Interface edits in a minibinder against a PIN family toxin

The binder covers a mostly helical surface of its target, a putative PIN family toxin component of a toxin-antitoxin system from Actinomycetota. Leucines and alanines on two helical stretches form a nonpolar patch, accompanied by acidic side chains and a few loop and strand residues. The 94-residue minibinder meets this surface with its first and third helices.

Target sequence: MISAVLDTNTTVSGVGWGGTPGALLDATLAGHCEIVTSPALLDELRRVLSYPKLQAVIGDADELIELLALAAVVVAPTETVELARDPDDDRLIEAALGANADVIVTGDQDLLSLGHIDEIQVLTPREFLEALRPDS

Starting binder sequence: MSEEEEKEIRKEVRKRGREIYSRLENGEISELKSIFEEGKKYLRYLKKNYPDLRLLKKFFLIFILRGLEKAEEKDPEFLKKNKEDIEELKKEFE

Computed backbone of the complex, before any changes:
């Protein structure tokens, strides 16, 4: 089973389960991939979900965080890195390294330009979904 | 309840949720009612045996509801026939 860490924007797109939840949610629920996260990534997500415009649509951020933690594997990275221009991207890399994840899923061009970090591929959400197709 | 028991039920709920979702998505139209009834039975089992774990039950319900959305593509009448049951589950477990 392919394991992946999602950036915060990708995760926020998926939490609209009553609207248009992405194919990533469906792939996770079907067991085609394993989503990995960390306390630092969950904290970032909680902060973003607390923005007033999102609270009106999404509701209780703490409850959504707990549901996502039930759906994902939570790891606590023991190493820190300073590889990215944006420190929030370092939290994403740290989680992926700490879990030995197969993929980092992001729309961030700075991360995508790396192509990979060690054995970890850096893919867009579309590229990741293509990699999960049964004939692949 | 011990932390170890809670970790085991979380893992089991995830596994069973994935199975229910997959069977609703890929199963035959003739099987949809049986699969849905199995999902409801497991929710009631969780309510009886793990009453304090509300979010665990809500988590399992998400597998059912998303699986039913996939099943609707094959049999739109199934959701109509079971609309009251589905709404009752949402009110009870959401």
């Amino acid at each position: 089973m392919i394991s992946a860490v999602l950036d915060t924007n990708t995760t926020v797109s998926g939490v609209g389960w009553g609207g248009t939840p992405g194919a990533l949610l469906d792939a996770t629920l079907a067991g085609h991939c394993e989503i990995v996260t960390s306390p630092a990534l969950l904290d970032e997500l909680r902060r973003v979900l607390s923005y007033p415009k999102l609270q009106a649509v999404i509701g209780d951020a703490d409850e959504l965080i707990e549901l996502l933690a039930l759906a994902a594997v939570v790891v606590a990275p023991t190493e820190t890195v300073e590889l990215a221009r944006d420190p929030d991207d370092d939290r994403l890399i740290e989680a992926a390294l700490g879990a030995n994840a197969d993929v980092i899923v992001t729309g961030d061009q700075d991360l995508l330009s790396l192509g990979h970090i060690d054995e970890i591929q850096v893919l867009t959400p579309r590229e990741f979904l293509e990699a999960l197709r049964p004939d692949s | 309840m011990s932390e170890e028991e809670e970790k085991e039920i979380r893992k089991e709920v995830r596994k069973r949720g994935r199975e229910i979702y997959s069977r609703l998505e890929n199963g035959e139209i003739s099987e949809l009612k049986s699969i849905f009834e199995e999902g409801k039975k497991y929710l009631r089992y969780l309510k009886k045996n793990y009453p304090d774990l509300r979010l665990l039950k809500k988590f399992f319900l998400i597998f059912i509801l998303r699986g039913l959305e996939k099943a609707e593509e094959k049999d739109p009448e199934f959701l109509k026939k079971n609309k009251e049951d589905i709404e009752e589950l949402k009110k009870e477990f959401e």

All structures and outcomes here are computed predictions, and none is a laboratory measurement. Each mutant is made from the running best, initially the starting design, and compared with it.

(1) F59Q changes binder Phe59, which lies on helix 3 against target Leu70 and Ala71. In this model, the edit appears to leave the binder far worse at binding the target. The mutant has no reliable docked position, probably because a polar amide is a poor partner for these nonpolar side chains.

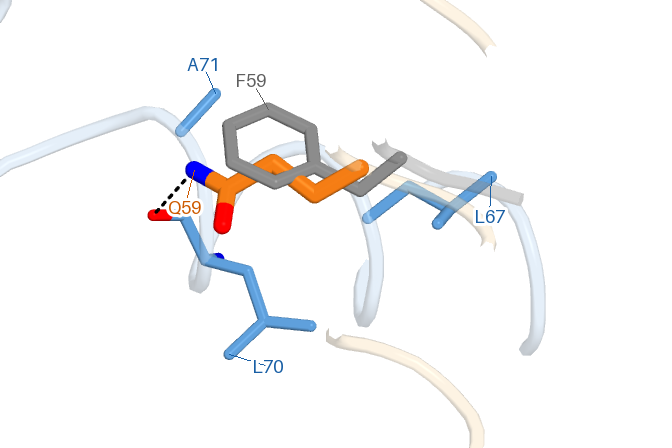
F59Q near target Leu67, Leu70 and Ala71, with the old side chain in gray, the new one in orange and target residues in blue. Throughout, dashed lines are the polar contacts of just the one model drawn; the discussion ignores those that don't recur across predictions.

(2) Y21R/L56I alters binder Tyr21, which rests on target Leu29 and Ala30 from helix 1, and binder Leu56, which grazes target Leu70 from helix 3. The prediction is sharply reduced binding. The complex becomes too uncertain to assign contacts. Arginine may cover the nonpolar site less well than a ring does, but the isoleucine could also contribute.

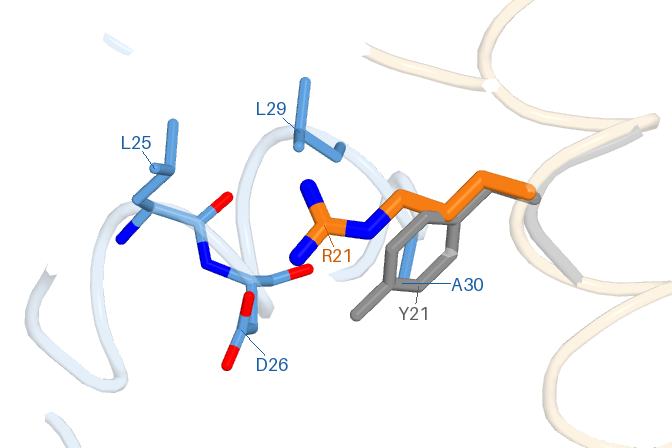
Y21R overlaid on the earlier design's pose, with target Leu25, Asp26, Leu29 and Ala30.

(3) K58Y replaces binder Lys58 on helix 3, which forms a salt bridge with target Glu63 and lies along Leu67. With this edit, the binder likely ranks far below the running best. No dependable binding arrangement emerges. Lysine offers a flexible hydrocarbon stem to the leucine and a positive tip to the glutamate, a combination that tyrosine presumably cannot replace.

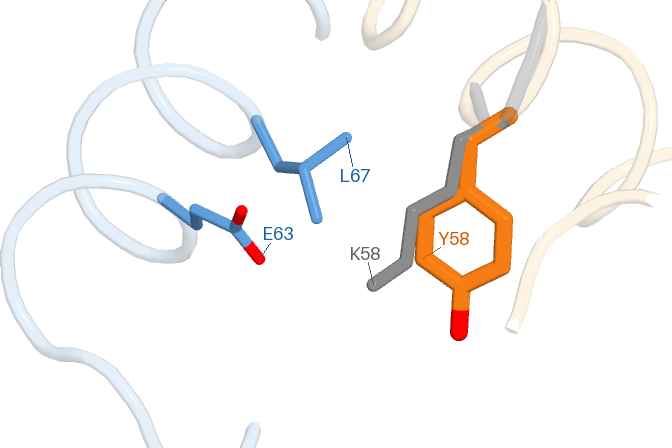
K58Y beside target Glu63 and Leu67.

(4) F63Y adds a hydroxyl to binder Phe63, a helix 3 residue touching target Leu29. As modelled, the mutant appears worse at binding the target. Tyr63 still touches Leu29, so the contacts do not explain the decline. One possibility is that the hydroxyl is costly to bury in nonpolar surroundings.

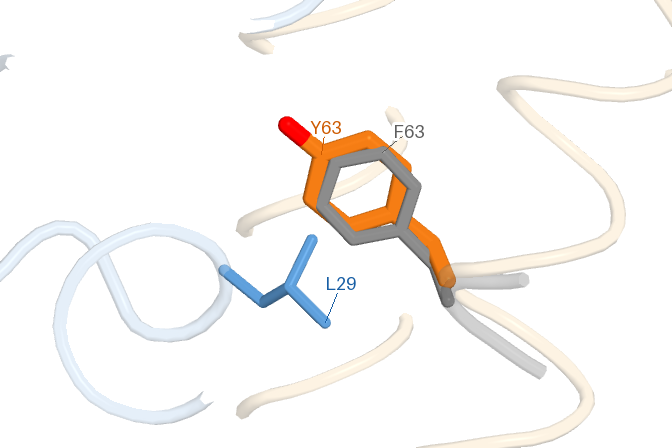
F63Y beside target Leu29.

(5) R54N changes binder Arg54 on helix 3, another salt-bridge partner of target Glu63. The predicted effect is reduced binding. Asn54 makes no lasting contact with the target, while binder Arg66 gains packing against target Trp17 and a hydrogen bond to its backbone. Those gains apparently do not repay the lost charge pair.

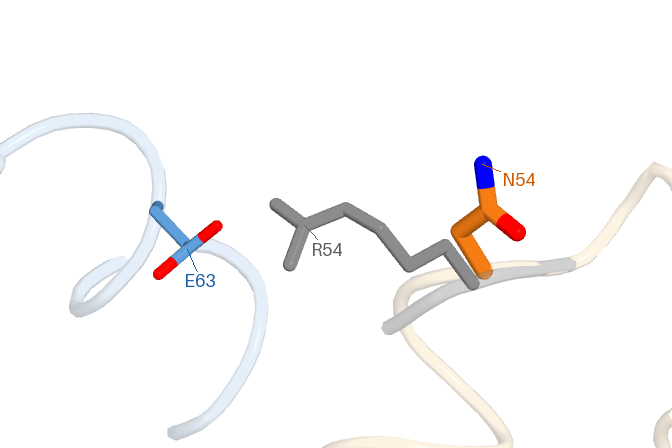
R54N with target Glu63.

(6) F63N puts a small polar residue where binder Phe63 meets target Leu29. This mutant likely ranks far below the running best as a binder. It cannot be placed on the target with confidence. Since tyrosine costs less here, the size and hydrophobicity of the ring seem to matter.

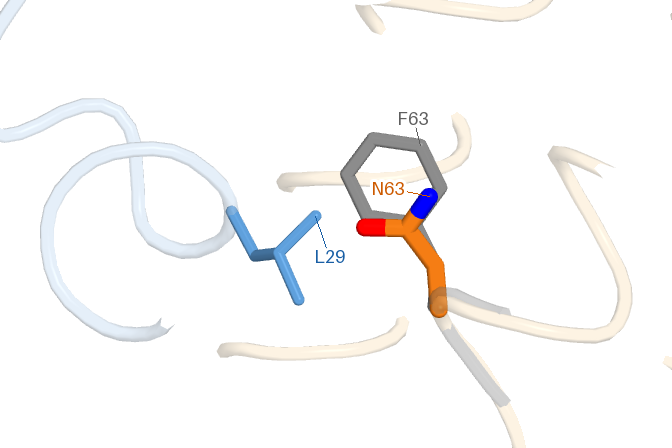
F63N overlaid on the earlier design's pose, with target Leu29.

(7) Y21L/L56F replaces binder Tyr21, over target Leu29 and Ala30, and binder Leu56, at the fringe of target Leu70. In this model, the pair appears to leave the binder much worse at binding. Its placement is unresolved. Leucine may be too small to stand in for tyrosine, or phenylalanine may crowd position 56; the two effects cannot be separated.

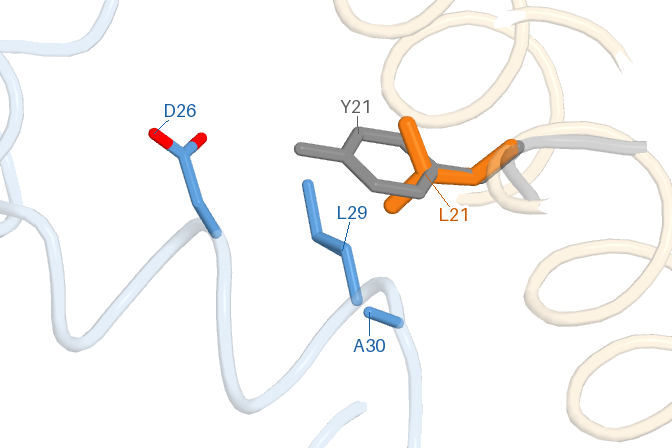
Y21L overlaid on the earlier design's pose, with target Asp26, Leu29 and Ala30.

(8) L56I/F59V changes binder Leu56, which skims target Leu70, and binder Phe59, which covers target Leu70 and Ala71. Binding is predicted to fall steeply. Ile56 remains marginal, while Val59 contacts target Leu67 and Leu70 but loses Ala71. Valine's short reach may be responsible, though both new residues also branch at the beta carbon, which tends to destabilize a helix.

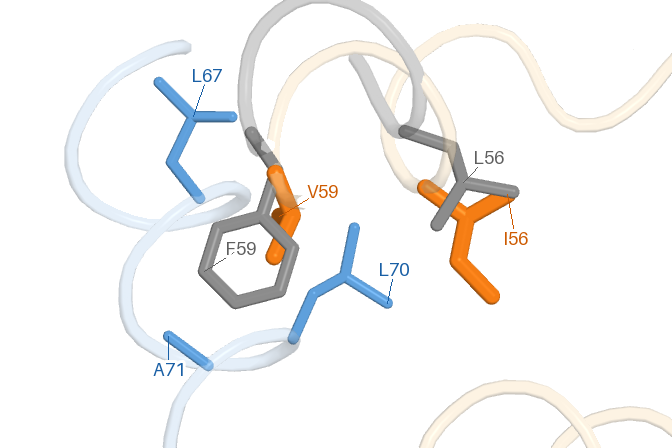
L56I/F59V with target Leu67, Leu70 and Ala71.

(9) R10L/L55Y alters binder Arg10, which leans on target Leu70 from helix 1, and binder Leu55, which sits against target Glu63 and Glu66 from helix 3. With these edits, the binder likely ranks far below the running best. No trustworthy complex results. Tyrosine may be too bulky beside the glutamates, or leucine may lack arginine's reach and its attraction to an acidic surface.

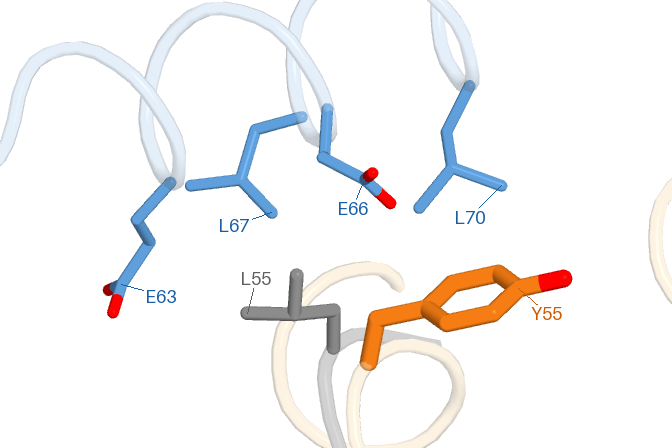
L55Y overlaid on the earlier design's pose, with target Glu63, Glu66, Leu67 and Leu70.

(10) L56A shortens binder Leu56, which only brushes target Leu70. The modelled mutant appears far worse at binding the target. Ala56 has the same faint contact, so the interface offers no explanation. Leucine may instead support the binder's own helix packing, which would also make position 56 a suspect in the earlier double mutants that change it.

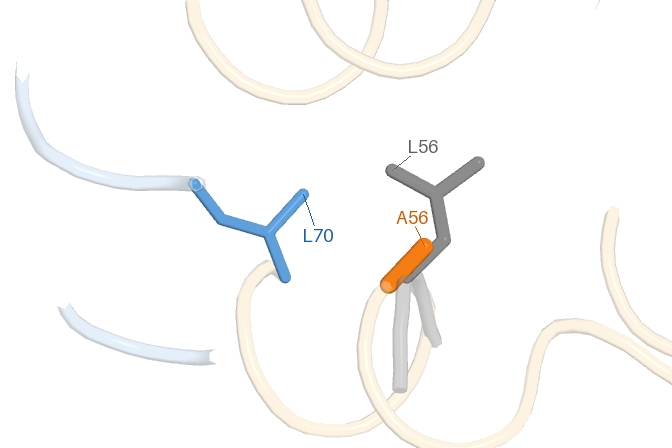
L56A near target Leu70.

(11) K58L removes the charge of binder Lys58, which pairs with target Glu63 and touches Leu67. The prediction is a large loss of binding. The binder finds no well-defined position. Neither an aliphatic nor an aromatic side chain substitutes for lysine, suggesting that hydrophobic packing alone is insufficient next to Glu63.

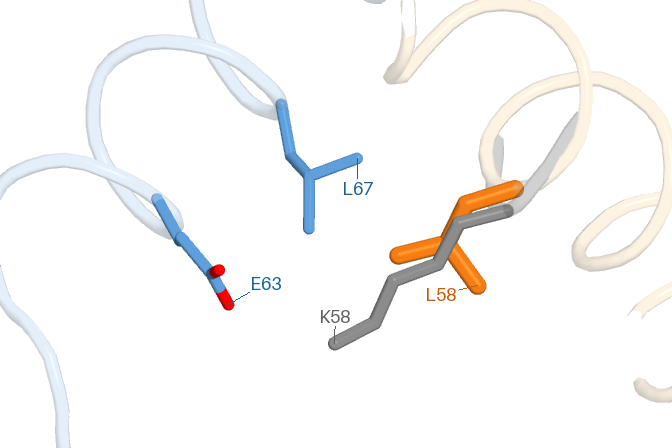
K58L beside target Glu63 and Leu67.

(12) R14W replaces binder Arg14 on helix 1, which hydrogen-bonds to the backbone of target Leu70 and Ala72 and rests against Ala71. With this edit, the binder likely falls far below the running best. Its docking is uncertain. Arginine can donate hydrogen bonds to several carbonyls at the end of a helix, and the rigid indole, with its single donor, probably cannot reproduce that pattern.

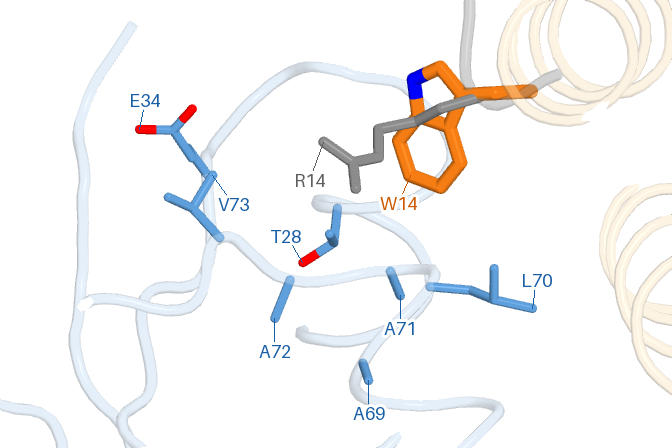
R14W with target residues including Leu70, Ala71 and Ala72.

(13) E6R/R18T makes two changes on helix 1. Binder Glu6 has no persistent target contact, while binder Arg18 touches target Gly31 and forms a salt bridge with Glu34. In this model, the pair appears to leave the binder better at binding the target, and both edits carry forward into the new running best. Thr18 gives up the salt bridge, hydrogen-bonds to the backbone of target Leu29 and settles against Ala30. This close fit may be worth more than a flexible charge pair. Arg6 likewise has no persistent contact, but could improve the overall charge match to the acidic surface. Neither edit is tested alone, so neither can take the credit.

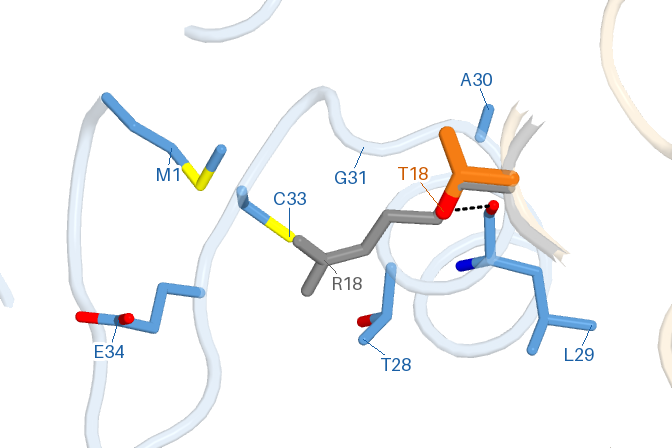
R18T with target residues including Leu29, Ala30, Gly31 and Glu34.

(14) L55Q/R66Q introduces two glutamines on helix 3. In the running best, binder Leu55 contacts target Glu63, Glu66 and Leu67, and binder Arg66 forms a salt bridge with target Asp26 while touching Leu29. Predicted binding drops sharply. Gln55 contacts only target Glu66, to which it hydrogen-bonds, and Gln66 lies against target Pro21 and Leu29 without the salt bridge. Elsewhere, binder Tyr21 gains a hydrogen bond to target Asp26, and binder Ile62 reaches target Leu29. The new contacts seemingly fail to offset the lost nonpolar packing, the lost charge, or both.

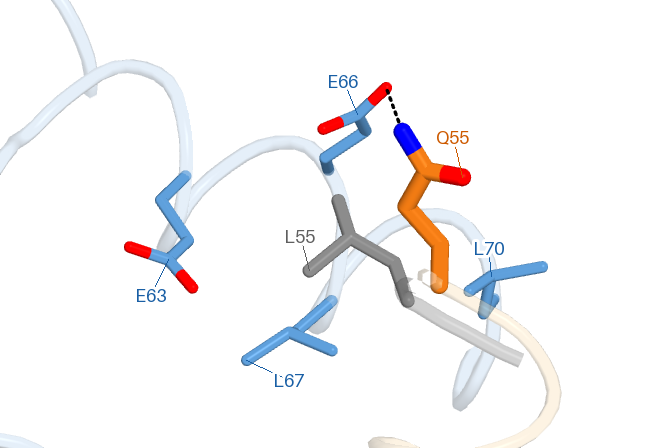
L55Q with target Glu63, Glu66, Leu67 and Leu70.

(15) K70R exchanges binder Lys70, which forms a salt bridge from helix 3 to target Asp26, for another basic residue. The mutant likely ranks alongside the running best as a binder, and the edit is not kept. Arg70 has no stable target contact. This salt bridge therefore seems dispensable, perhaps because binder Arg66 also pairs with Asp26.

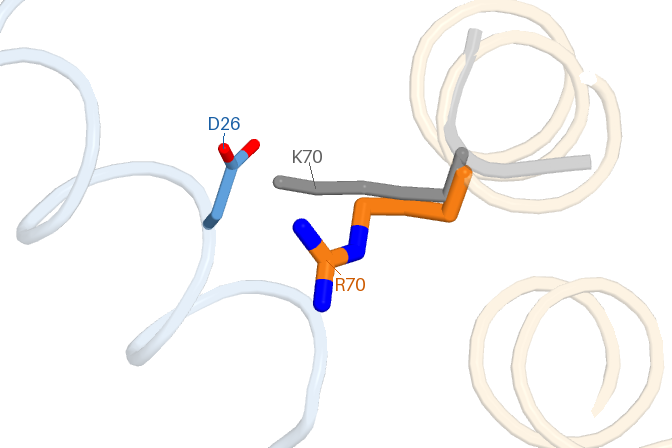
K70R with target Asp26.

(16) F59L substitutes leucine for binder Phe59, which lies against target Leu70 and Ala71. In this model, the edit appears to leave the binder better at binding the target, and the mutant becomes the running best. Leu59 has the same partners, so the contacts alone do not account for the gain. Leucine may fit the patch more snugly than a ring, while being less polar than glutamine and both longer and better suited to a helix than valine.

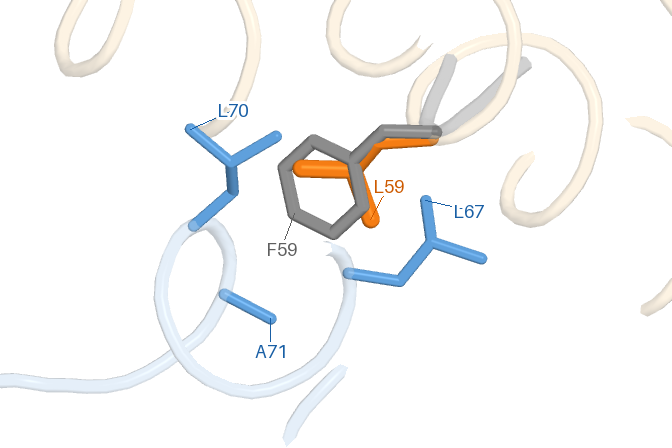
F59L with target Leu67, Leu70 and Ala71.

The best design overall carries E6R/R18T/F59L. It is predicted to bind far better than the starting design, and its interface is modelled with confidence.

Final binder sequence: MSEEERKEIRKEVRKRGTEIYSRLENGEISELKSIFEEGKKYLRYLKKNYPDLRLLKKLFLIFILRGLEKAEEKDPEFLKKNKEDIEELKKEFE

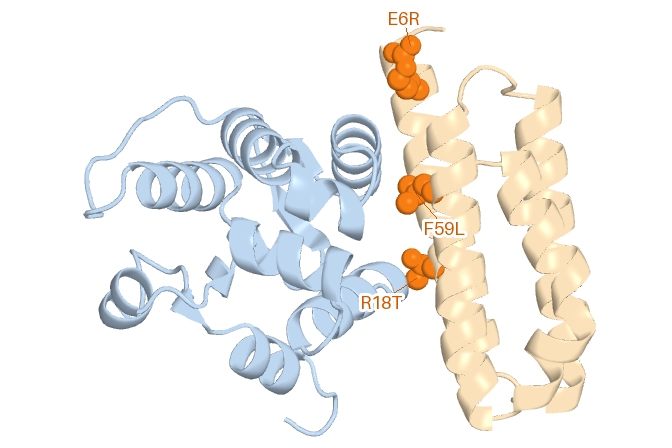
The whole final complex, with the target in pale blue, the binder in pale orange and the side chains changed by E6R/R18T/F59L as orange spheres.

Against this target, the predictions favor a hydrophobic center bordered by positive charges and backbone hydrogen bonds. At the center, binder Leu59 covers target Leu70 and Ala71, binder Phe63 meets target Leu29, and binder Tyr21 covers target Leu29 and Ala30. Binder Ile62, never edited, adds contact with target Leu67. Around them, the favored design pairs binder Arg54 and Lys58 with target Glu63, and binder Arg66 with target Asp26, while position 70 accepts lysine or arginine. Binder Arg14 and Thr18 engage the target backbone, with Thr18 tested only alongside Arg6. The predictions also favor keeping binder Arg10, Leu55 and the barely contacting Leu56, although the evidence for positions 10, 21, 55 and 66 comes only from paired edits. They disfavor polar side chains at binder positions 59 and 63, loss of positive charge at 54 or 58, tryptophan at 14 and truncation of Leu56.